The target was the KEOPS complex Pcc1-like subunit from Haloferacales.

Target sequence: MAVHPCHRATDVALRLAVPRDAAGDLHAGIRATIAGRDGVDVETVDVVALRPRLNDLTVTVDASIRLAPGVEVDDLSETVGIHEARPR

Starting minibinder sequence: HEPKFTFDLSDEGNSFYLEFFIDKNGKITFVKASKNGKVEDVELIKDNDDEVIYLVKLEGQKPFKIEISDEMLKIFKEAVKEAQ

All structures and effects on binding described here were predicted by computation, and none was measured in an experiment.

## Design 1

F7K + K62L ranked worse than the starting sequence, which remained the parent. In the binder's first strand, F7 had packed against target R20 and P52, whereas lysine brought a positive charge close to that arginine. The loop residue K62 had formed a salt bridge with target D46, and leucine made no lasting contact. Either change could have been responsible.

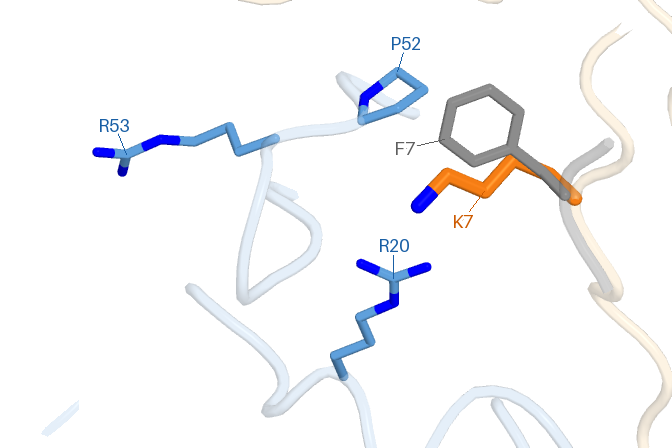
F7K near target R20, P52 and R53, with the old side chain in gray, the new one in orange and target residues in blue. Only one of the repeated predictions is pictured each time, with dashes for its possible hydrogen bonds; some don't hold up in repeat predictions, and the text doesn't count them.

## Design 2

F64W + I66P was predicted to be strongly deleterious, and the binder could not be placed reliably on the target. In its sixth strand, F64 had packed against target V47 and L50, while I66 only grazed L50. Tryptophan may have been too bulky, and proline, which lacks a backbone NH, may have distorted the strand.

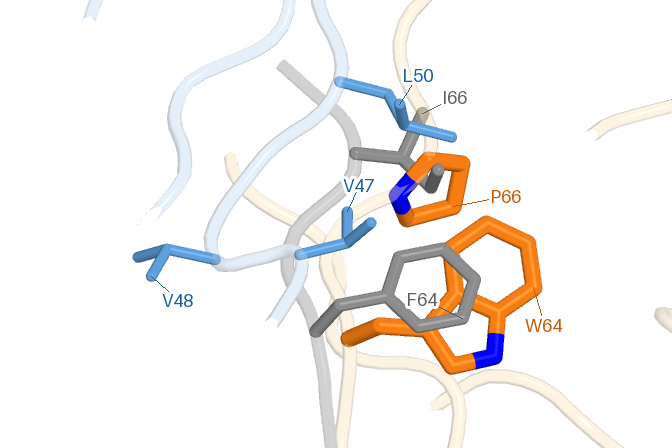
F64W + I66P laid onto the parent's pose, with target V47, V48 and L50.

## Design 3

F64S ranked far worse, again without a dependable binding mode. A small, polar serine could not cover target V47 and L50 as the phenyl ring had. Because this substitution was made alone, it suggested that the hydrophobic contact at position 64 anchored the interface.

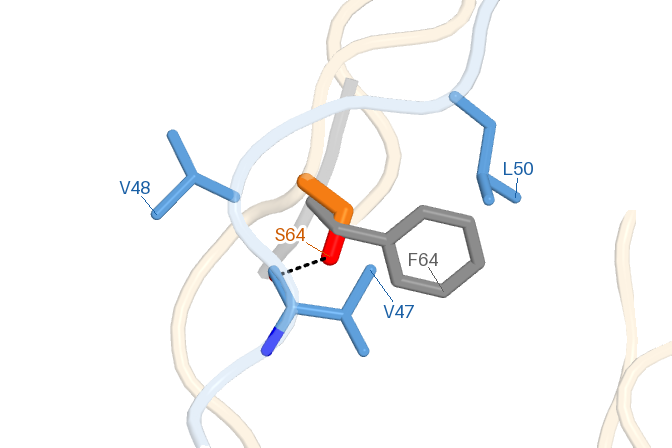
F64S beside target V47, V48 and L50.

## Design 4

E12D was predicted to be neutral and was not kept. Both glutamate and the shorter aspartate, in the binder's first strand, only brushed target D25, so there was little interaction to lose.

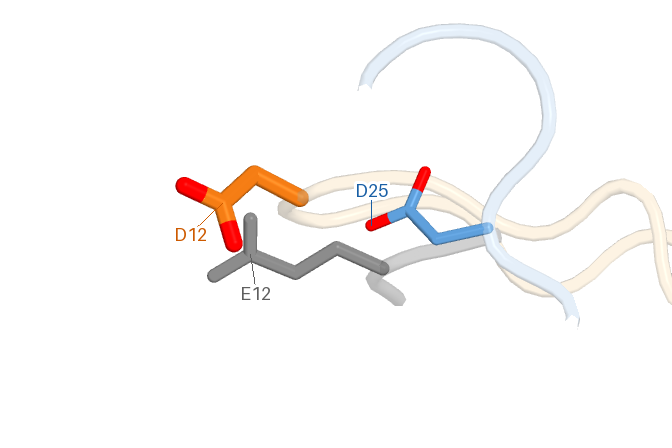
E12D beside target D25.

## Design 5

G26A + I75E ranked about level with the parent sequence, which was retained. Binder position 26 lay in a loop and had no steady target contact as either residue. In the binder's helix, I75 had packed on target L54, and glutamate instead formed a salt bridge with target R53. One interaction may have compensated for the other.

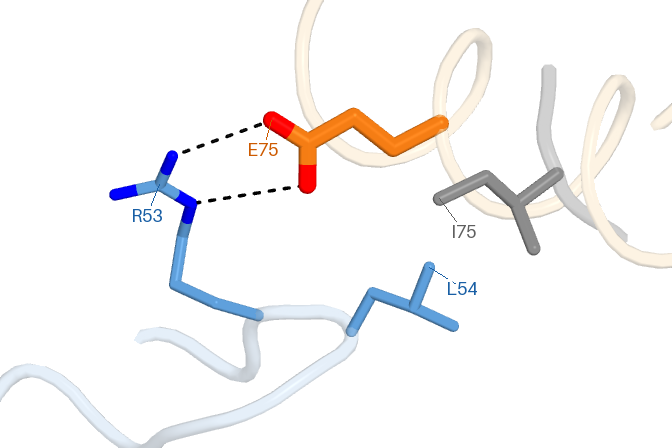
I75E with target R53 and L54.

## Design 6

The helix substitution M72V ranked worse. Methionine had packed against target R53, but the shorter, branched valine scarcely reached R53 or P52. The loss of reach was a plausible cause, although valine's lower helix propensity could also have contributed.

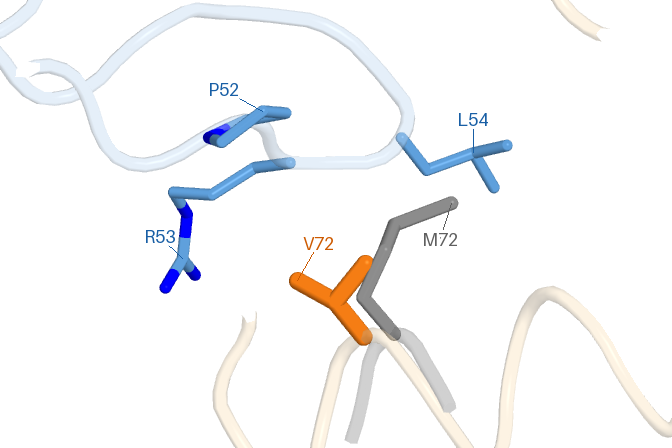
M72V with target P52, R53 and L54.

## Design 7

K65F ranked better and became the parent sequence. Like lysine, phenylalanine packed on target A49 while its backbone hydrogen-bonded to target V48 and L50, pairing the binder's sixth strand with a target strand. An aromatic ring favors strand conformations and may have covered the small alanine better, but the unchanged local contacts did not establish this. Elsewhere, binder D11 gained hydrogen bonds to the backbone of target L26 and H27.

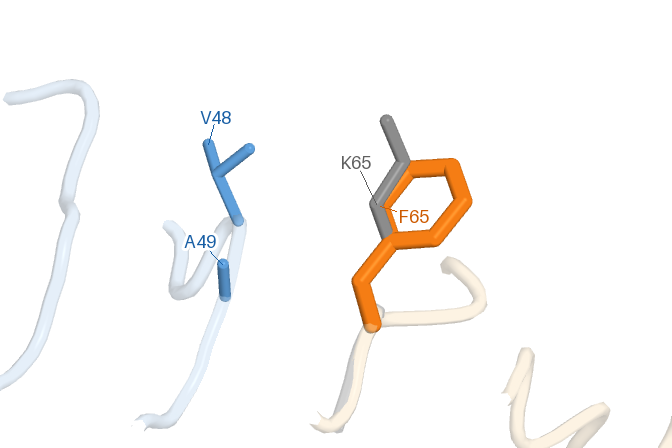
K65F with target V48 and A49.

## Design 8

F64H + E67L ranked far worse, leaving no credible model of the complex. Histidine put a more polar ring where F64 had met target V47 and L50. Leucine removed the charge with which E67, in the same strand, had formed a salt bridge to target R51. Given F64S, the change at position 64 might have been sufficient.

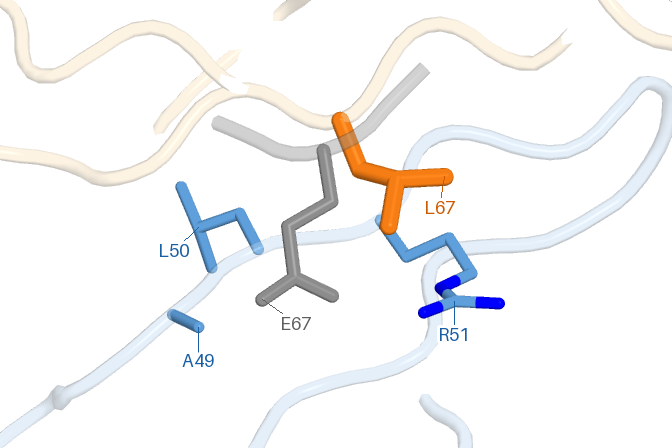
E67L laid onto the parent's pose, with target A49, L50 and R51.

## Design 9

M72Y was predicted to be deleterious. Tyrosine extended methionine's contact with target R53 to include P52 and L54, but the binder shifted. Its L9 left target L50, and its S10 lost backbone pairing with target L26. Together with M72V, this suggested that a long, flexible side chain fitted better than a short or bulky one.

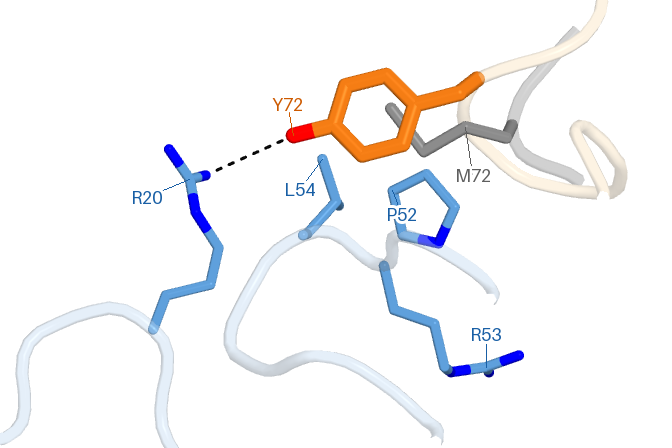
M72Y with target R20, P52, R53 and L54.

## Design 10

T6W + F65M ranked below the parent sequence. In the first strand, T6 had only grazed target R20, and tryptophan found no steady partner. Methionine preserved the backbone pairing and the packing on target A49, yet the binder D11 contacts that had appeared with K65F were lost. The two substitutions' effects could not be separated.

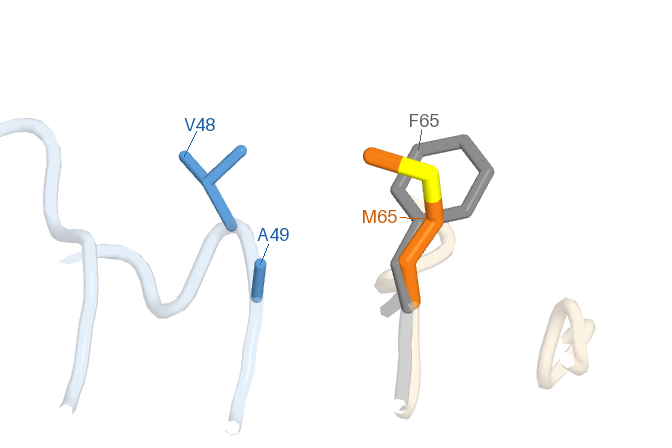
F65M with target V48 and A49.

## Design 11

E12Y ranked worse. In this parent, E12 had packed on target H27 and hydrogen-bonded through its backbone to target D25. Tyrosine made only a glancing contact with target V47, and the binder shifted, losing the hydrogen bonds from its S10 and D11 to the backbone of target L26. The ring apparently found no useful site in this arrangement.

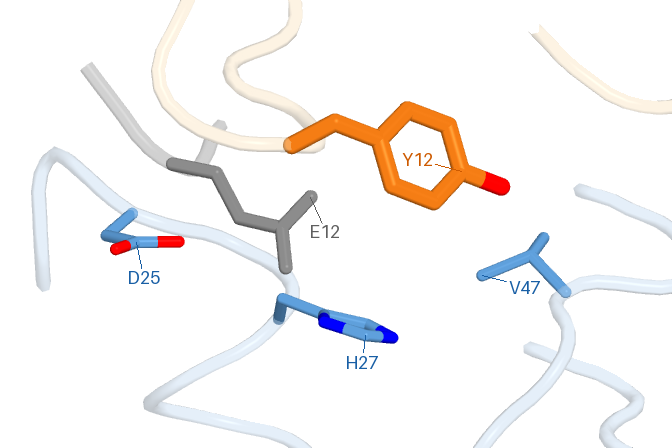
E12Y with target D25, H27 and V47.

## Design 12

F64G + E67Q was predicted to be highly deleterious, and the binder's placement became uncertain. Glycine removed the side chain that had covered target V47 and L50, while uncharged glutamine could not reproduce the salt bridge to target R51. The result matched the other replacements of F64 and so said little about position 67.

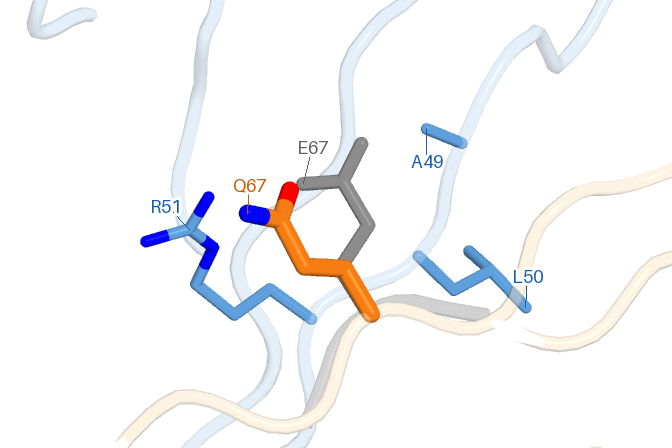
E67Q laid onto the parent's pose, with target A49, L50 and R51.

## Design 13

D11N + I68F ranked worse. Asparagine removed a like charge from beside target D25 and packed on that residue, but gave up the hydrogen bonds and packing that D11 had made with target L26 and H27. In the sixth strand, phenylalanine packed on target P52 as isoleucine had, while binder L9 and I66 lost contact with target L50. Any relief of repulsion appeared too small to offset these losses.

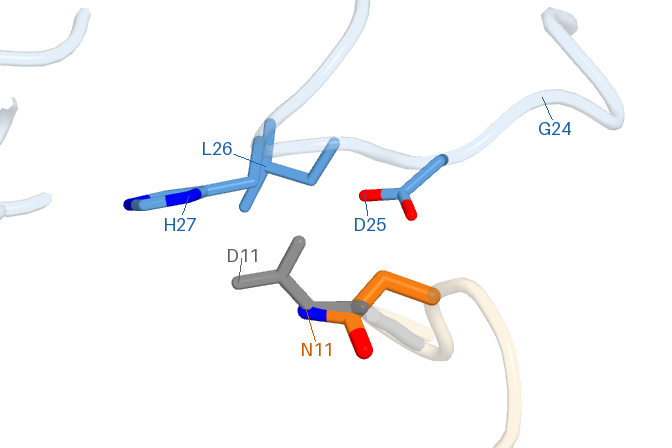
D11N with target G24, D25, L26 and H27.

## Design 14

For K62R + E67D the predicted effect was neutral, and neither substitution was kept. Arginine maintained the salt bridge to target D46. Aspartate maintained the one to target R51, along with the backbone hydrogen bonding to target L50. Preserving the charges seemed to matter more than the exact side chains.

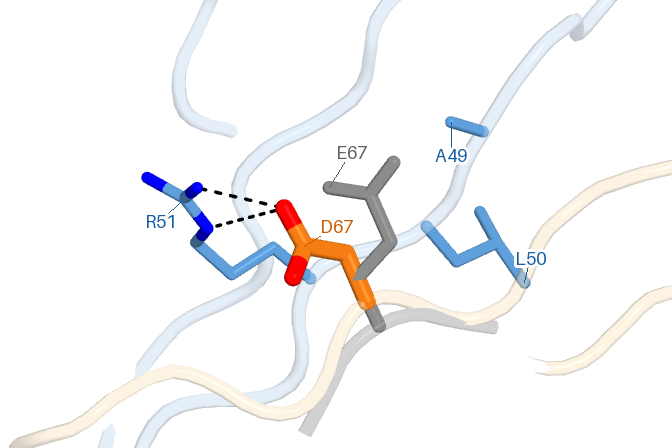
E67D with target A49, L50 and R51.

## Design 15

F65S was predicted to be deleterious. The backbone still paired with target V48 and L50, but serine no longer packed on target A49, and binder E12 left target H27 and lay close to the like-charged target D25. Strand pairing apparently benefited from a large side chain covering the neighboring alanine.

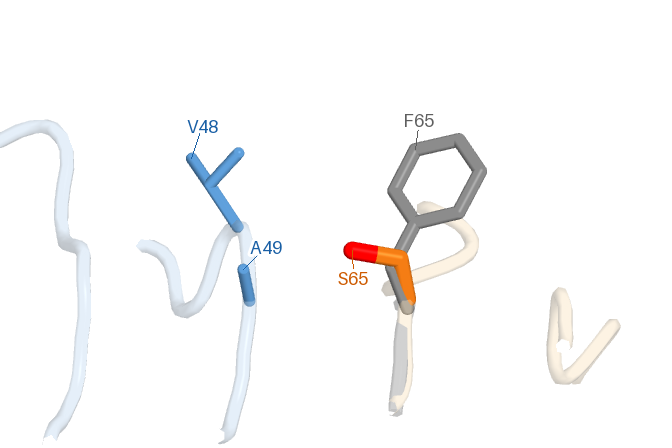
F65S with target V48 and A49.

## Design 16

S10I was predicted to be beneficial and was carried forward with K65F. In the first strand, serine had packed on target G24 and paired its backbone with target D25 and L26. Isoleucine kept the L26 pairing and packed on D25, while binder F7 gained contact with target L57 and binder L9 moved from target L50 and L57 to L26. Isoleucine's preference for strands may have helped, but this exchange of contacts gave no clear explanation.

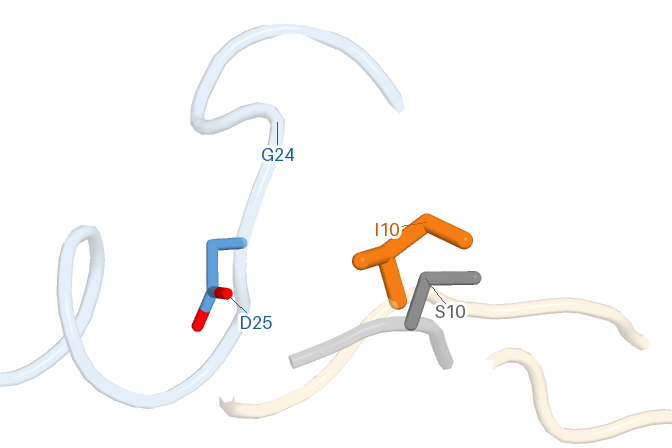
S10I with target G24 and D25.

## Design 17

D8T + E12Y ranked better, and both substitutions entered the parent sequence. The binder shifted, rearranging the contacts of its first strand. Where D8 had only grazed target R20, threonine hydrogen-bonded to it through the backbone. Tyrosine gave up glutamate's contact with target H27, packed against target P19, R20, D21, A22, D25 and L26, and hydrogen-bonded to the P19 backbone. Binder I10 now packed on target L50, P52 and L57.

E12Y had ranked worse in design 11, before I10 and T8 were present. Its effect therefore seemed to depend on its neighbors, and the gain could not be assigned to either substitution alone.

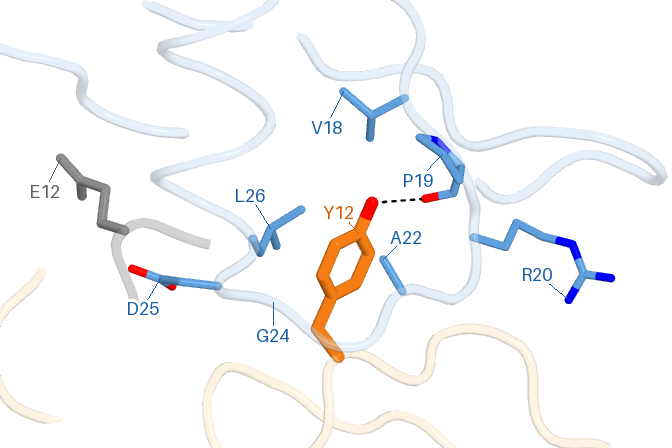
E12Y with target V18, P19, R20, A22, G24, D25 and L26, the previous binder laid onto the new pose.

## Design 18

I10K ranked far worse. Isoleucine had rested on the nonpolar surface of target L50, P52 and L57, a poor environment for a charge. Lysine instead paired its backbone with target L26, and the binder shifted, breaking the hydrogen bonds from its T8 and L9 to target R20. Hydrophobic packing at position 10 probably held the strand in its new arrangement.

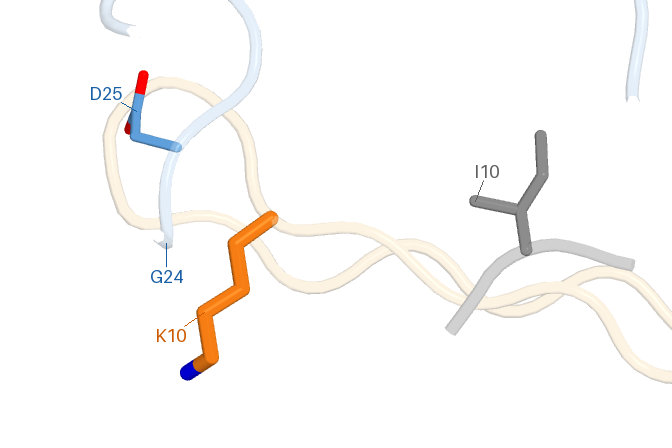
I10K with target G24 and D25, the previous binder laid onto the new pose.

## Design 19

Y12K + S15I was predicted to be deleterious. Lysine replaced tyrosine's broad contact with the target loop by packing on target H27 and a backbone hydrogen bond to target D25. In the second strand, S15 had hydrogen-bonded to target D25 and the L26 backbone, whereas isoleucine, lacking a hydroxyl, made no lasting contact. The binder again shifted, and its T8 and L9 lost their bonds to target R20.

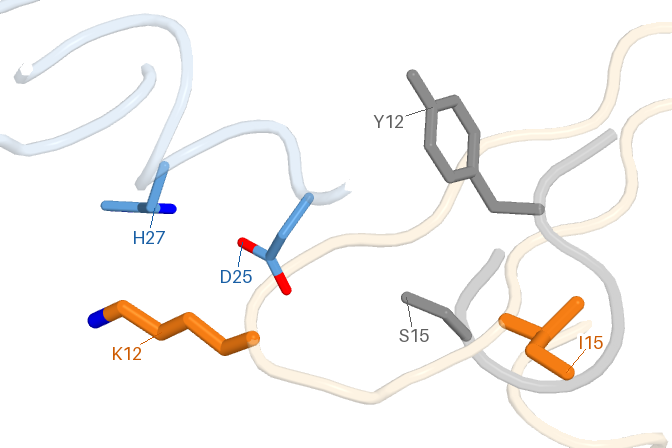
Y12K + S15I with target D25 and H27, the previous binder laid onto the new pose.

## The final sequence and the target's preferences

Design 17 was the best overall. It carried D8T, S10I, E12Y and K65F, ranked far better than the starting sequence and had a confidently predicted interface.

Final sequence: HEPKFTFTLIDYGNSFYLEFFIDKNGKITFVKASKNGKVEDVELIKDNDDEVIYLVKLEGQKPFFIEISDEMLKIFKEAVKEAQ

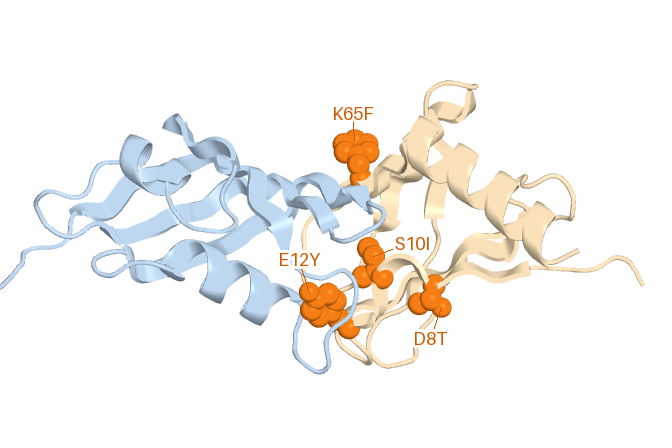
The final complex, with the target in pale blue, the binder in pale orange and side chains that differ from the start as orange spheres.

The predictions favored a binder that gripped the target with two strands. In the sixth strand, the backbones of F65 and E67 paired with the target at V48 and L50, F64 covered target V47, V48 and L50, and F65 lay over target A49. Phenylalanine was preferred at both 64 and 65, and every design that replaced F64 ranked far worse.

In the first strand, the favored combination was T8, a hydrophobic I10 against target L50, P52 and L57, and an aromatic Y12 along the target loop beginning at P19. Backbone hydrogen bonds to that loop and the nearby hydroxyl of binder S15 completed this side. At the edges, the models were compatible with a positive residue at binder position 62 facing target D46 and an acidic one at 67 near target R51, and they preferred methionine at 72 against target R53.

The predictions argued against small or polar residues at binder position 64, serine at 65, a charge at 10, valine or tyrosine at 72, and tyrosine at 12 without the accompanying changes in its strand.